Glutamate is the signature of this site. Several of these acidic residues crowd a strand-rich face of the target, with a tyrosine among them and a proline-leucine pair on a loop close by. The target is a TIGR00266 family protein from Halobacteriales, and the binder is a nanobody. Every structure and outcome here is computed, not measured; a prediction model expects these effects, and real binding may differ.

Target sequence: MRYTIDKRPSYAVLELELAEGEEIETKPGAMMTQSAGIENETSIGGDDGVMGMAKRAMSDERGLIENTYYATDDDAEVTLVPDHPGDITAINVSERGPIRSQSGSLLAWEPLVERSTEMNNRSNLFSSGELTVLGISGQGMAFVSSYGSMYEQQVTPGEPLTVDEDHLVAWSAGLSMDRRKDGSIKSTMLGGEGFVTEFSGEGHVWLQTRNPLTLMSGGTEHEDDDGAGGPSVDDFI

Starting nanobody: DVQLQASGGGSVQAGGSLRLSCVASQNISTFNSMGWYRQVPGSQRERVALIRGDRTTYAGSVEGRFTISRDNAKNSIYLQMNNLKPEDSAVYYCRALGKGLYWGQGTQVTVSS

Residues are counted sequentially along each chain, not by an antibody numbering scheme. On the target, E20, E22, E23, E25, E41 and E114 supply the negative charge, Y70 the aromatic ring, and P111 and L112 the greasy loop. The starting nanobody is the first current lead, and the model cannot place it on the target with confidence. Each trial below alters the current lead.

Trial 1: L97->H with L101->Y

Together, L97->H and L101->Y appear detrimental to predicted binding, by a plain margin, and the current lead stays. Both binder residues sit in CDR3. Each replacement trades an aliphatic side chain for a ring with polar character. Neither position is placed reliably before or after, so the contacts don't explain the result, and the two effects can't be separated.

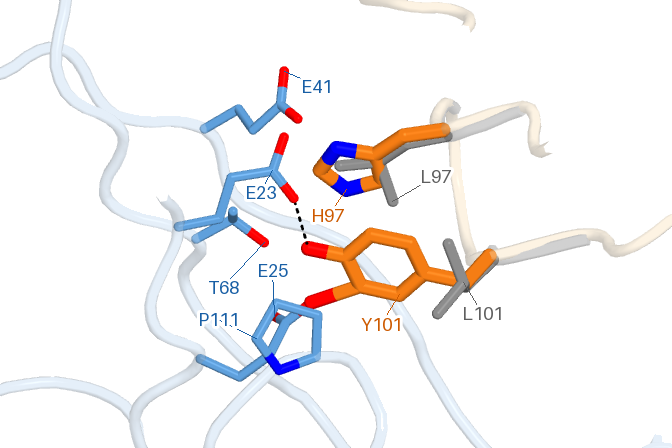
Close-up of L97->H and L101->Y, old side chains gray and new ones orange, with target residues E23, E25, E41, T68 and P111 in blue and the old binder laid onto the new pose. The close-ups each come from a single predicted structure, whose polar contacts are dashed; the text follows the consensus of the predictions, so the two can differ.

Trial 2: G98->D

When G98->D is introduced, the predicted complex with the target is weaker, so the current lead is kept. G98 is also in CDR3. The replacement gives a residue with no side chain a negative charge. With no dependable placement in either version, there is no contact to blame; on a target this acidic, an added negative charge may simply be unwelcome.

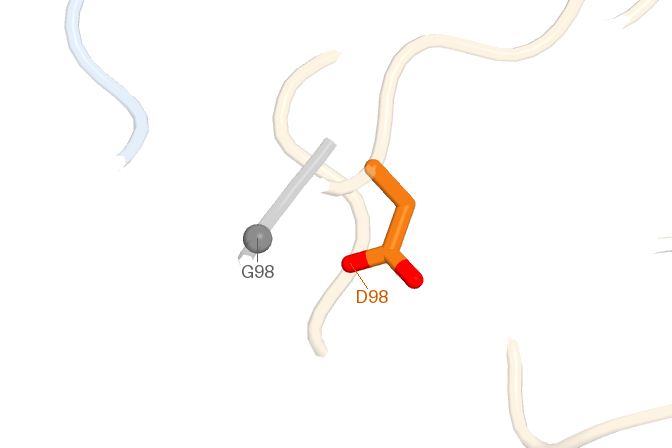
Close-up of G98->D, with no target residue close enough to be drawn.

Trial 3: R55->L with T56->S

Change: R55->L and T56->S. Expected effect on the binder's hold on the target: much tighter. This pair becomes the current lead. Both residues lie in CDR2. R55 has no reliable placement beforehand, whereas L55 rests against the target's L112. S56 makes no lasting contact of its own. A plausible reason is that leucine, uncharged and nonpolar, suits a leucine neighbor better than arginine does. The replacements arrive together, though, so the share owed to each stays open.

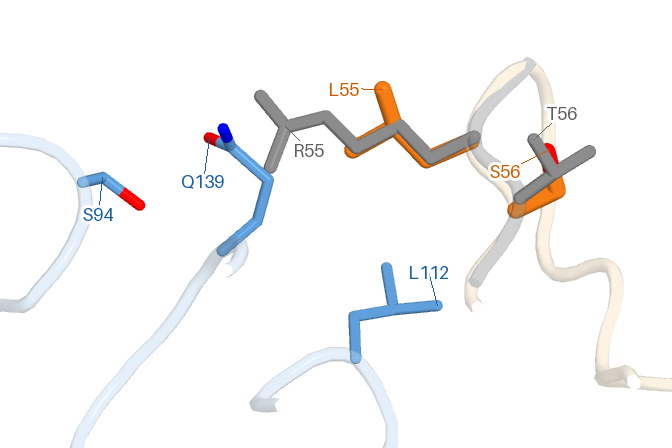
Close-up of R55->L and T56->S, with target residues S94, L112 and Q139.

Trial 4: L97->Y

Entry for L97->Y; relative to the current lead, predicted binding deteriorates sharply, and the replacement is dropped. In this lead, the CDR3 residue L97 nestles against the target's G21, E23 and Y70. Y97 loses that dependable placement altogether. Tyrosine is bulkier than leucine and carries a polar hydroxyl, so it probably doesn't fit the space that leucine fills.

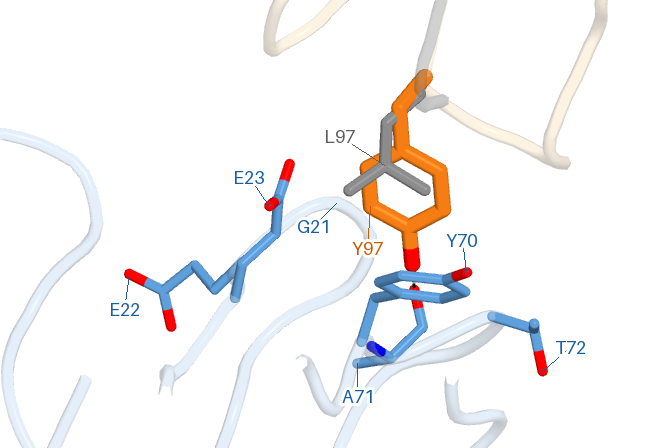
Close-up of L97->Y, with target residues G21, E22, E23, Y70, A71 and T72.

Trial 5: Y58->W

Y58->W appears inconsequential for predicted binding, and the current lead is unchanged. Y58, in CDR2, only grazes the target's E114, and W58 does the same. Elsewhere, the binder's E63 no longer sits near the like-charged E114, while E87 gives up its contact with M51. With so slight a touch at position 58, a larger aromatic ring likely has little to act on.

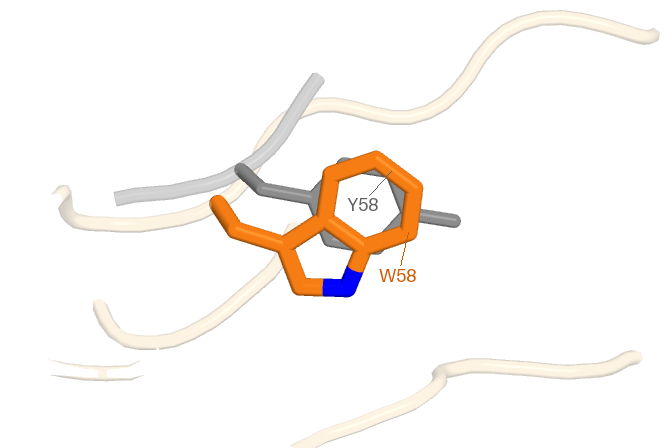
Close-up of Y58->W, with no target residue close enough to be drawn.

Trial 6: R95->K

When R95->K is introduced, the predicted complex with the target is much weaker, and the current lead keeps its arginine. From CDR3, R95 forms salt bridges with two target acids, E23 and E41. K95 keeps only the one to E23. Both side chains are positive, so charge alone doesn't seem to be enough here; the loss of the second acidic partner is the likely cost.

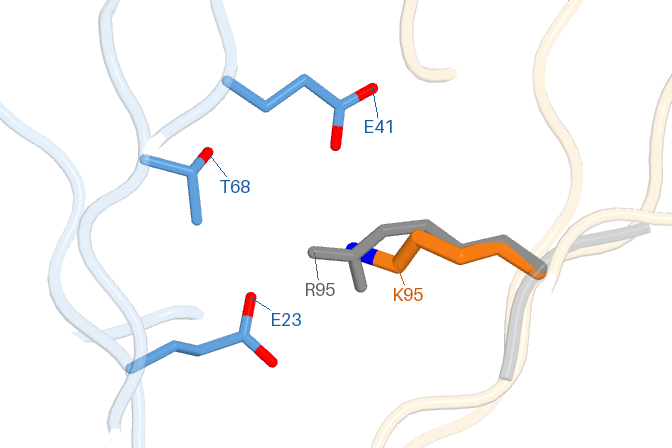
Close-up of R95->K, with target residues E23, E41 and T68.

Trial 7: L50->Y

Change: L50->Y. Expected effect on the binder's hold on the target: tighter. It is carried forward as the current lead. In CDR2, L50 lies against P111 alone. Y50 covers P111, L112 and E23, and also hydrogen-bonds to E23. Elsewhere, the side chain of N32 gains a hydrogen bond to the backbone of G21. The larger aromatic side chain probably helps by covering more of the proline-leucine loop.

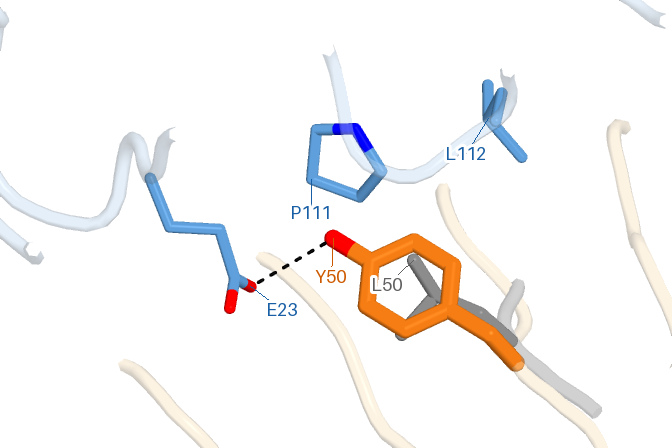
Close-up of L50->Y, with target residues E23, P111 and L112.

Trial 8: Y50->N

Entry for Y50->N; relative to the current lead, predicted binding deteriorates sharply, and Y50 stays. All of the tyrosine's contacts with E23, P111 and L112 go, and N50 settles on nothing. N32 and R47 also lose their hydrogen bonds to the backbones of G21 and P111. New contacts do appear: E46 meets I44, and R47 pairs with E66 and bonds backbone to backbone with I44. They don't seem to compensate. Asparagine is small and polar, a poor substitute for an aromatic ring over nonpolar residues.

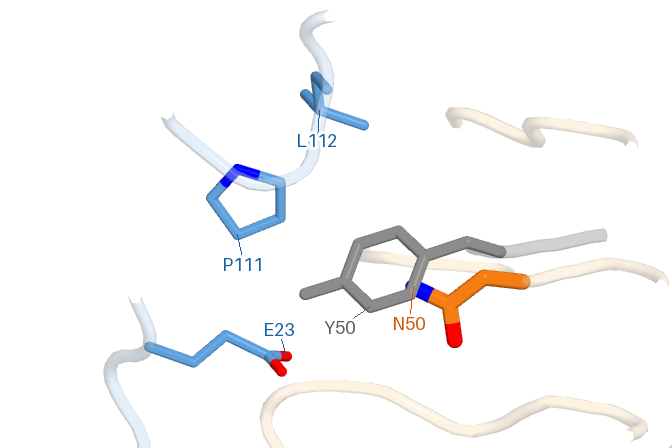
Close-up of Y50->N, with target residues E23, P111 and L112.

Trial 9: Y50->A with L101->F

Y50->A and L101->F together appear strongly detrimental to predicted binding, and the current lead stands. Y50 holds the contacts just described, and L101, in CDR3, lies against the target's Y70. After the change, neither position is placed with confidence. Alanine offers far less surface than tyrosine, which may account for part of the loss, but this trial can't divide the blame with L101->F.

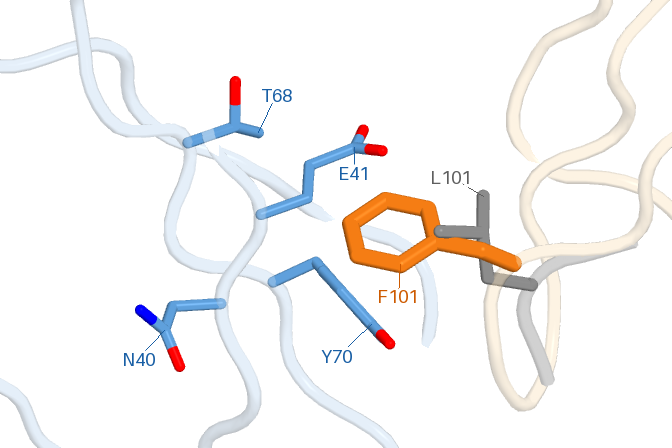
Close-up of L101->F, with target residues N40, E41, T68 and Y70 and the variant laid onto the earlier design's pose.

Trial 10: Y58->F

When Y58->F is introduced, the predicted complex with the target is no different, so the current lead remains. Y58 hydrogen-bonds to E114 through its backbone, and F58 merely brushes that residue. Q44 gains a contact with T42, while Y50 loses its packing against E23. The replacement removes only a hydroxyl, which makes no listed contact of its own, so little may be at stake.

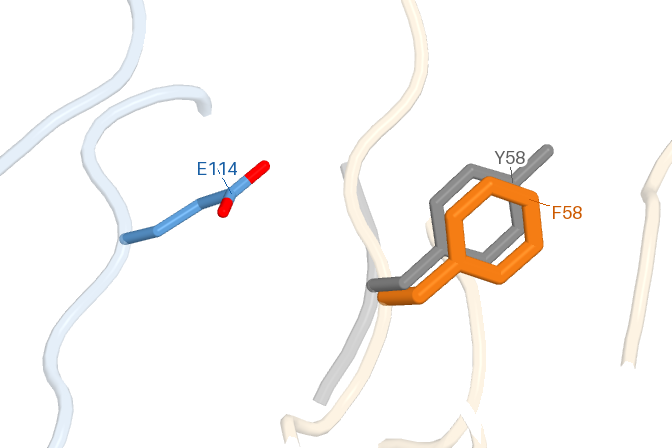
Close-up of Y58->F, with target residue E114.

Trial 11: T57->S

Change: T57->S. Expected effect on the binder's hold on the target: tighter. S57 joins the current lead. T57, in CDR2, touches L112 and E114 and hydrogen-bonds to E114. S57 keeps both neighbors, but its side chain now hydrogen-bonds to the backbone of P111. Around it, V40 reaches V50, Q44 reaches T42, and R47 exchanges its bond to the P111 backbone for a salt bridge with E23. Y50 gives up its contacts with E23. Serine keeps the hydroxyl and sheds a methyl group, and that smaller size may allow the new arrangement.

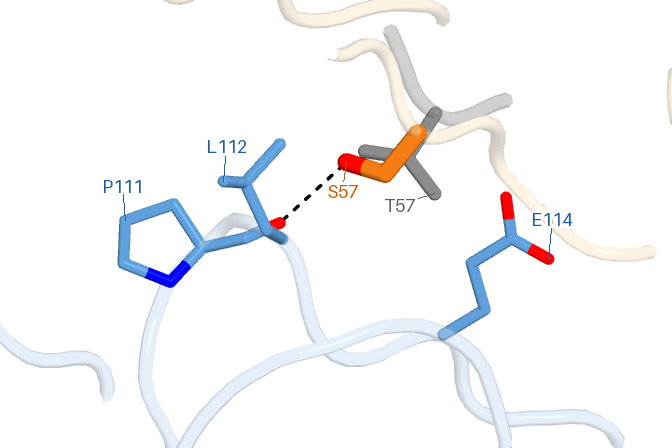
Close-up of T57->S, with target residues P111, L112 and E114.

Trial 12: N32->K

Entry for N32->K; relative to the current lead, predicted binding deteriorates sharply, and the replacement is rejected. From CDR1, N32 lies against G21, and its side chain hydrogen-bonds to that residue's backbone. K32 has no reliable placement. Acids are near, yet a positive charge doesn't rescue the change; lysine is probably too long to stand in for the compact, neutral asparagine.

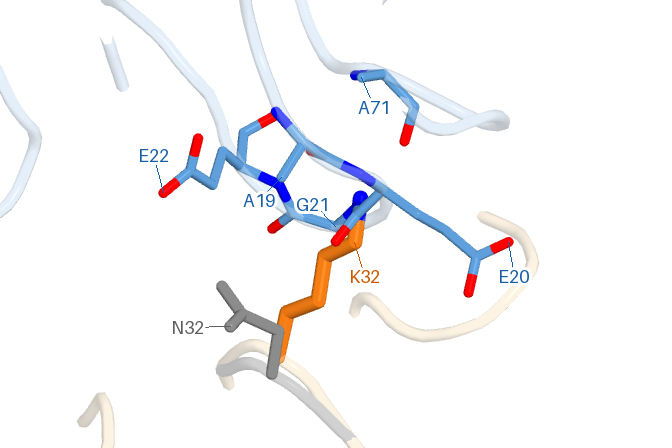
Close-up of N32->K, with target residues A19, E20, G21, E22 and A71 and the variant laid onto the earlier design's pose.

Trial 13: Y50->L

Y50->L appears detrimental to predicted binding, by a plain margin, and the current lead keeps Y50. In this lead, Y50 covers P111 and L112. L50 covers only P111, although R52 moves into contact with L112. Leucine is nonpolar too, so the likely shortfall is size: it has less surface to spread over the loop.

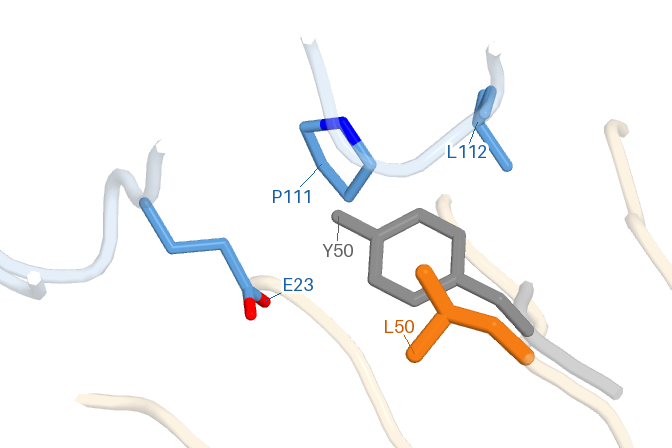
Close-up of Y50->L, with target residues E23, P111 and L112.

Trial 14: R52->F with S57->F

When R52->F and S57->F are introduced, the predicted complex with the target is much weaker, and the current lead holds. Both positions are in CDR2. R52 forms a salt bridge with E22, and S57 has its contacts with P111, L112 and E114. Neither phenylalanine is placed dependably. Phenylalanine can't replace arginine's charge or serine's hydroxyl, which may explain the loss, though the two effects remain tangled.

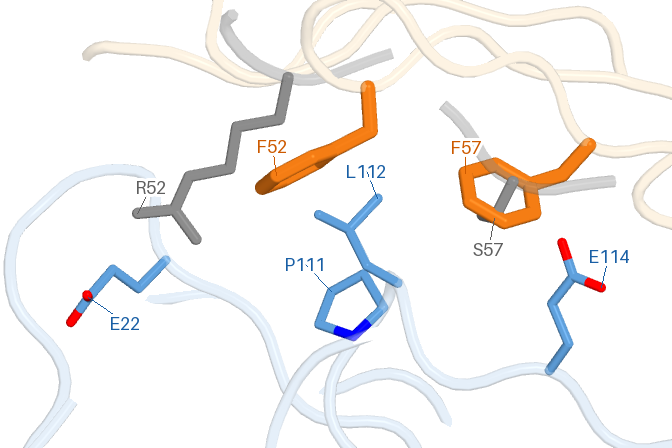
Close-up of S57->F and R52->F, with target residues E22, P111, L112 and E114.

Trial 15: N32->D with L97->M

Change: N32->D and L97->M. Expected effect on the binder's hold on the target: looser. The current lead is retained. D32 only skims E20 and G21, losing asparagine's hydrogen bond, while M97 keeps leucine's contacts with G21, E23 and Y70. The whole pose also shifts: V40 and Q44 lose contacts, while R47 and L101 gain some. A negative aspartate beside E20 is a likely liability, but the pairing prevents a firm verdict on either replacement.

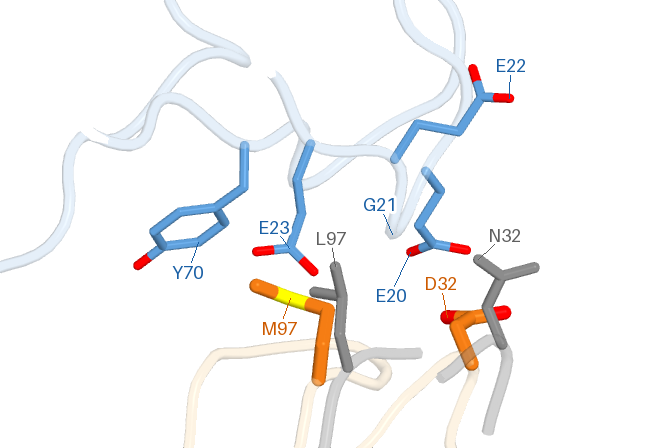
Close-up of L97->M and N32->D, with target residues E20, G21, E22, E23 and Y70.

The best design

The strongest prediction belongs to the lead set in trial 11, which carries L50->Y, R55->L, T56->S and T57->S. It ranks far above the starting nanobody, and its modelled interface is confident.

Final nanobody: DVQLQASGGGSVQAGGSLRLSCVASQNISTFNSMGWYRQVPGSQRERVAYIRGDLSSYAGSVEGRFTISRDNAKNSIYLQMNNLKPEDSAVYYCRALGKGLYWGQGTQVTVSS

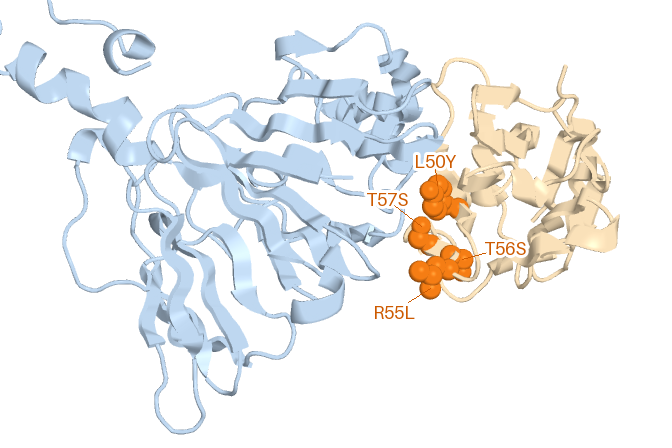
The whole final complex, target pale blue and binder pale orange, with the side chains that differ from the start shown as orange spheres.

What this target wants from a binder

The predictions favor positive charge facing the acids. R95 is the best-supported case, since even lysine falls well short. R52, paired with E22, and R47, paired with E23 and E25, fit the same pattern, but R52 is tested only alongside another replacement and R47 not at all.

They also favor nonpolar cover over P111 and L112. Position 50 wants a broad aromatic side chain: tyrosine outranks leucine in both directions, and asparagine fares far worse. Leucine at 55 suits L112, though its benefit is never separated from that of S56. Position 57 favors a small hydroxyl residue, serine over threonine.

Near G21, position 32 favors compact, neutral asparagine over lysine; aspartate looks poor too, but is tried only with L97->M. Position 97 favors leucine over tyrosine, while methionine remains unsettled. Position 58 tolerates any of the three aromatic residues tried.

What to avoid, on these predictions, is added negative charge near the glutamates, small or polar side chains at 50, and bulk where a compact residue already fits.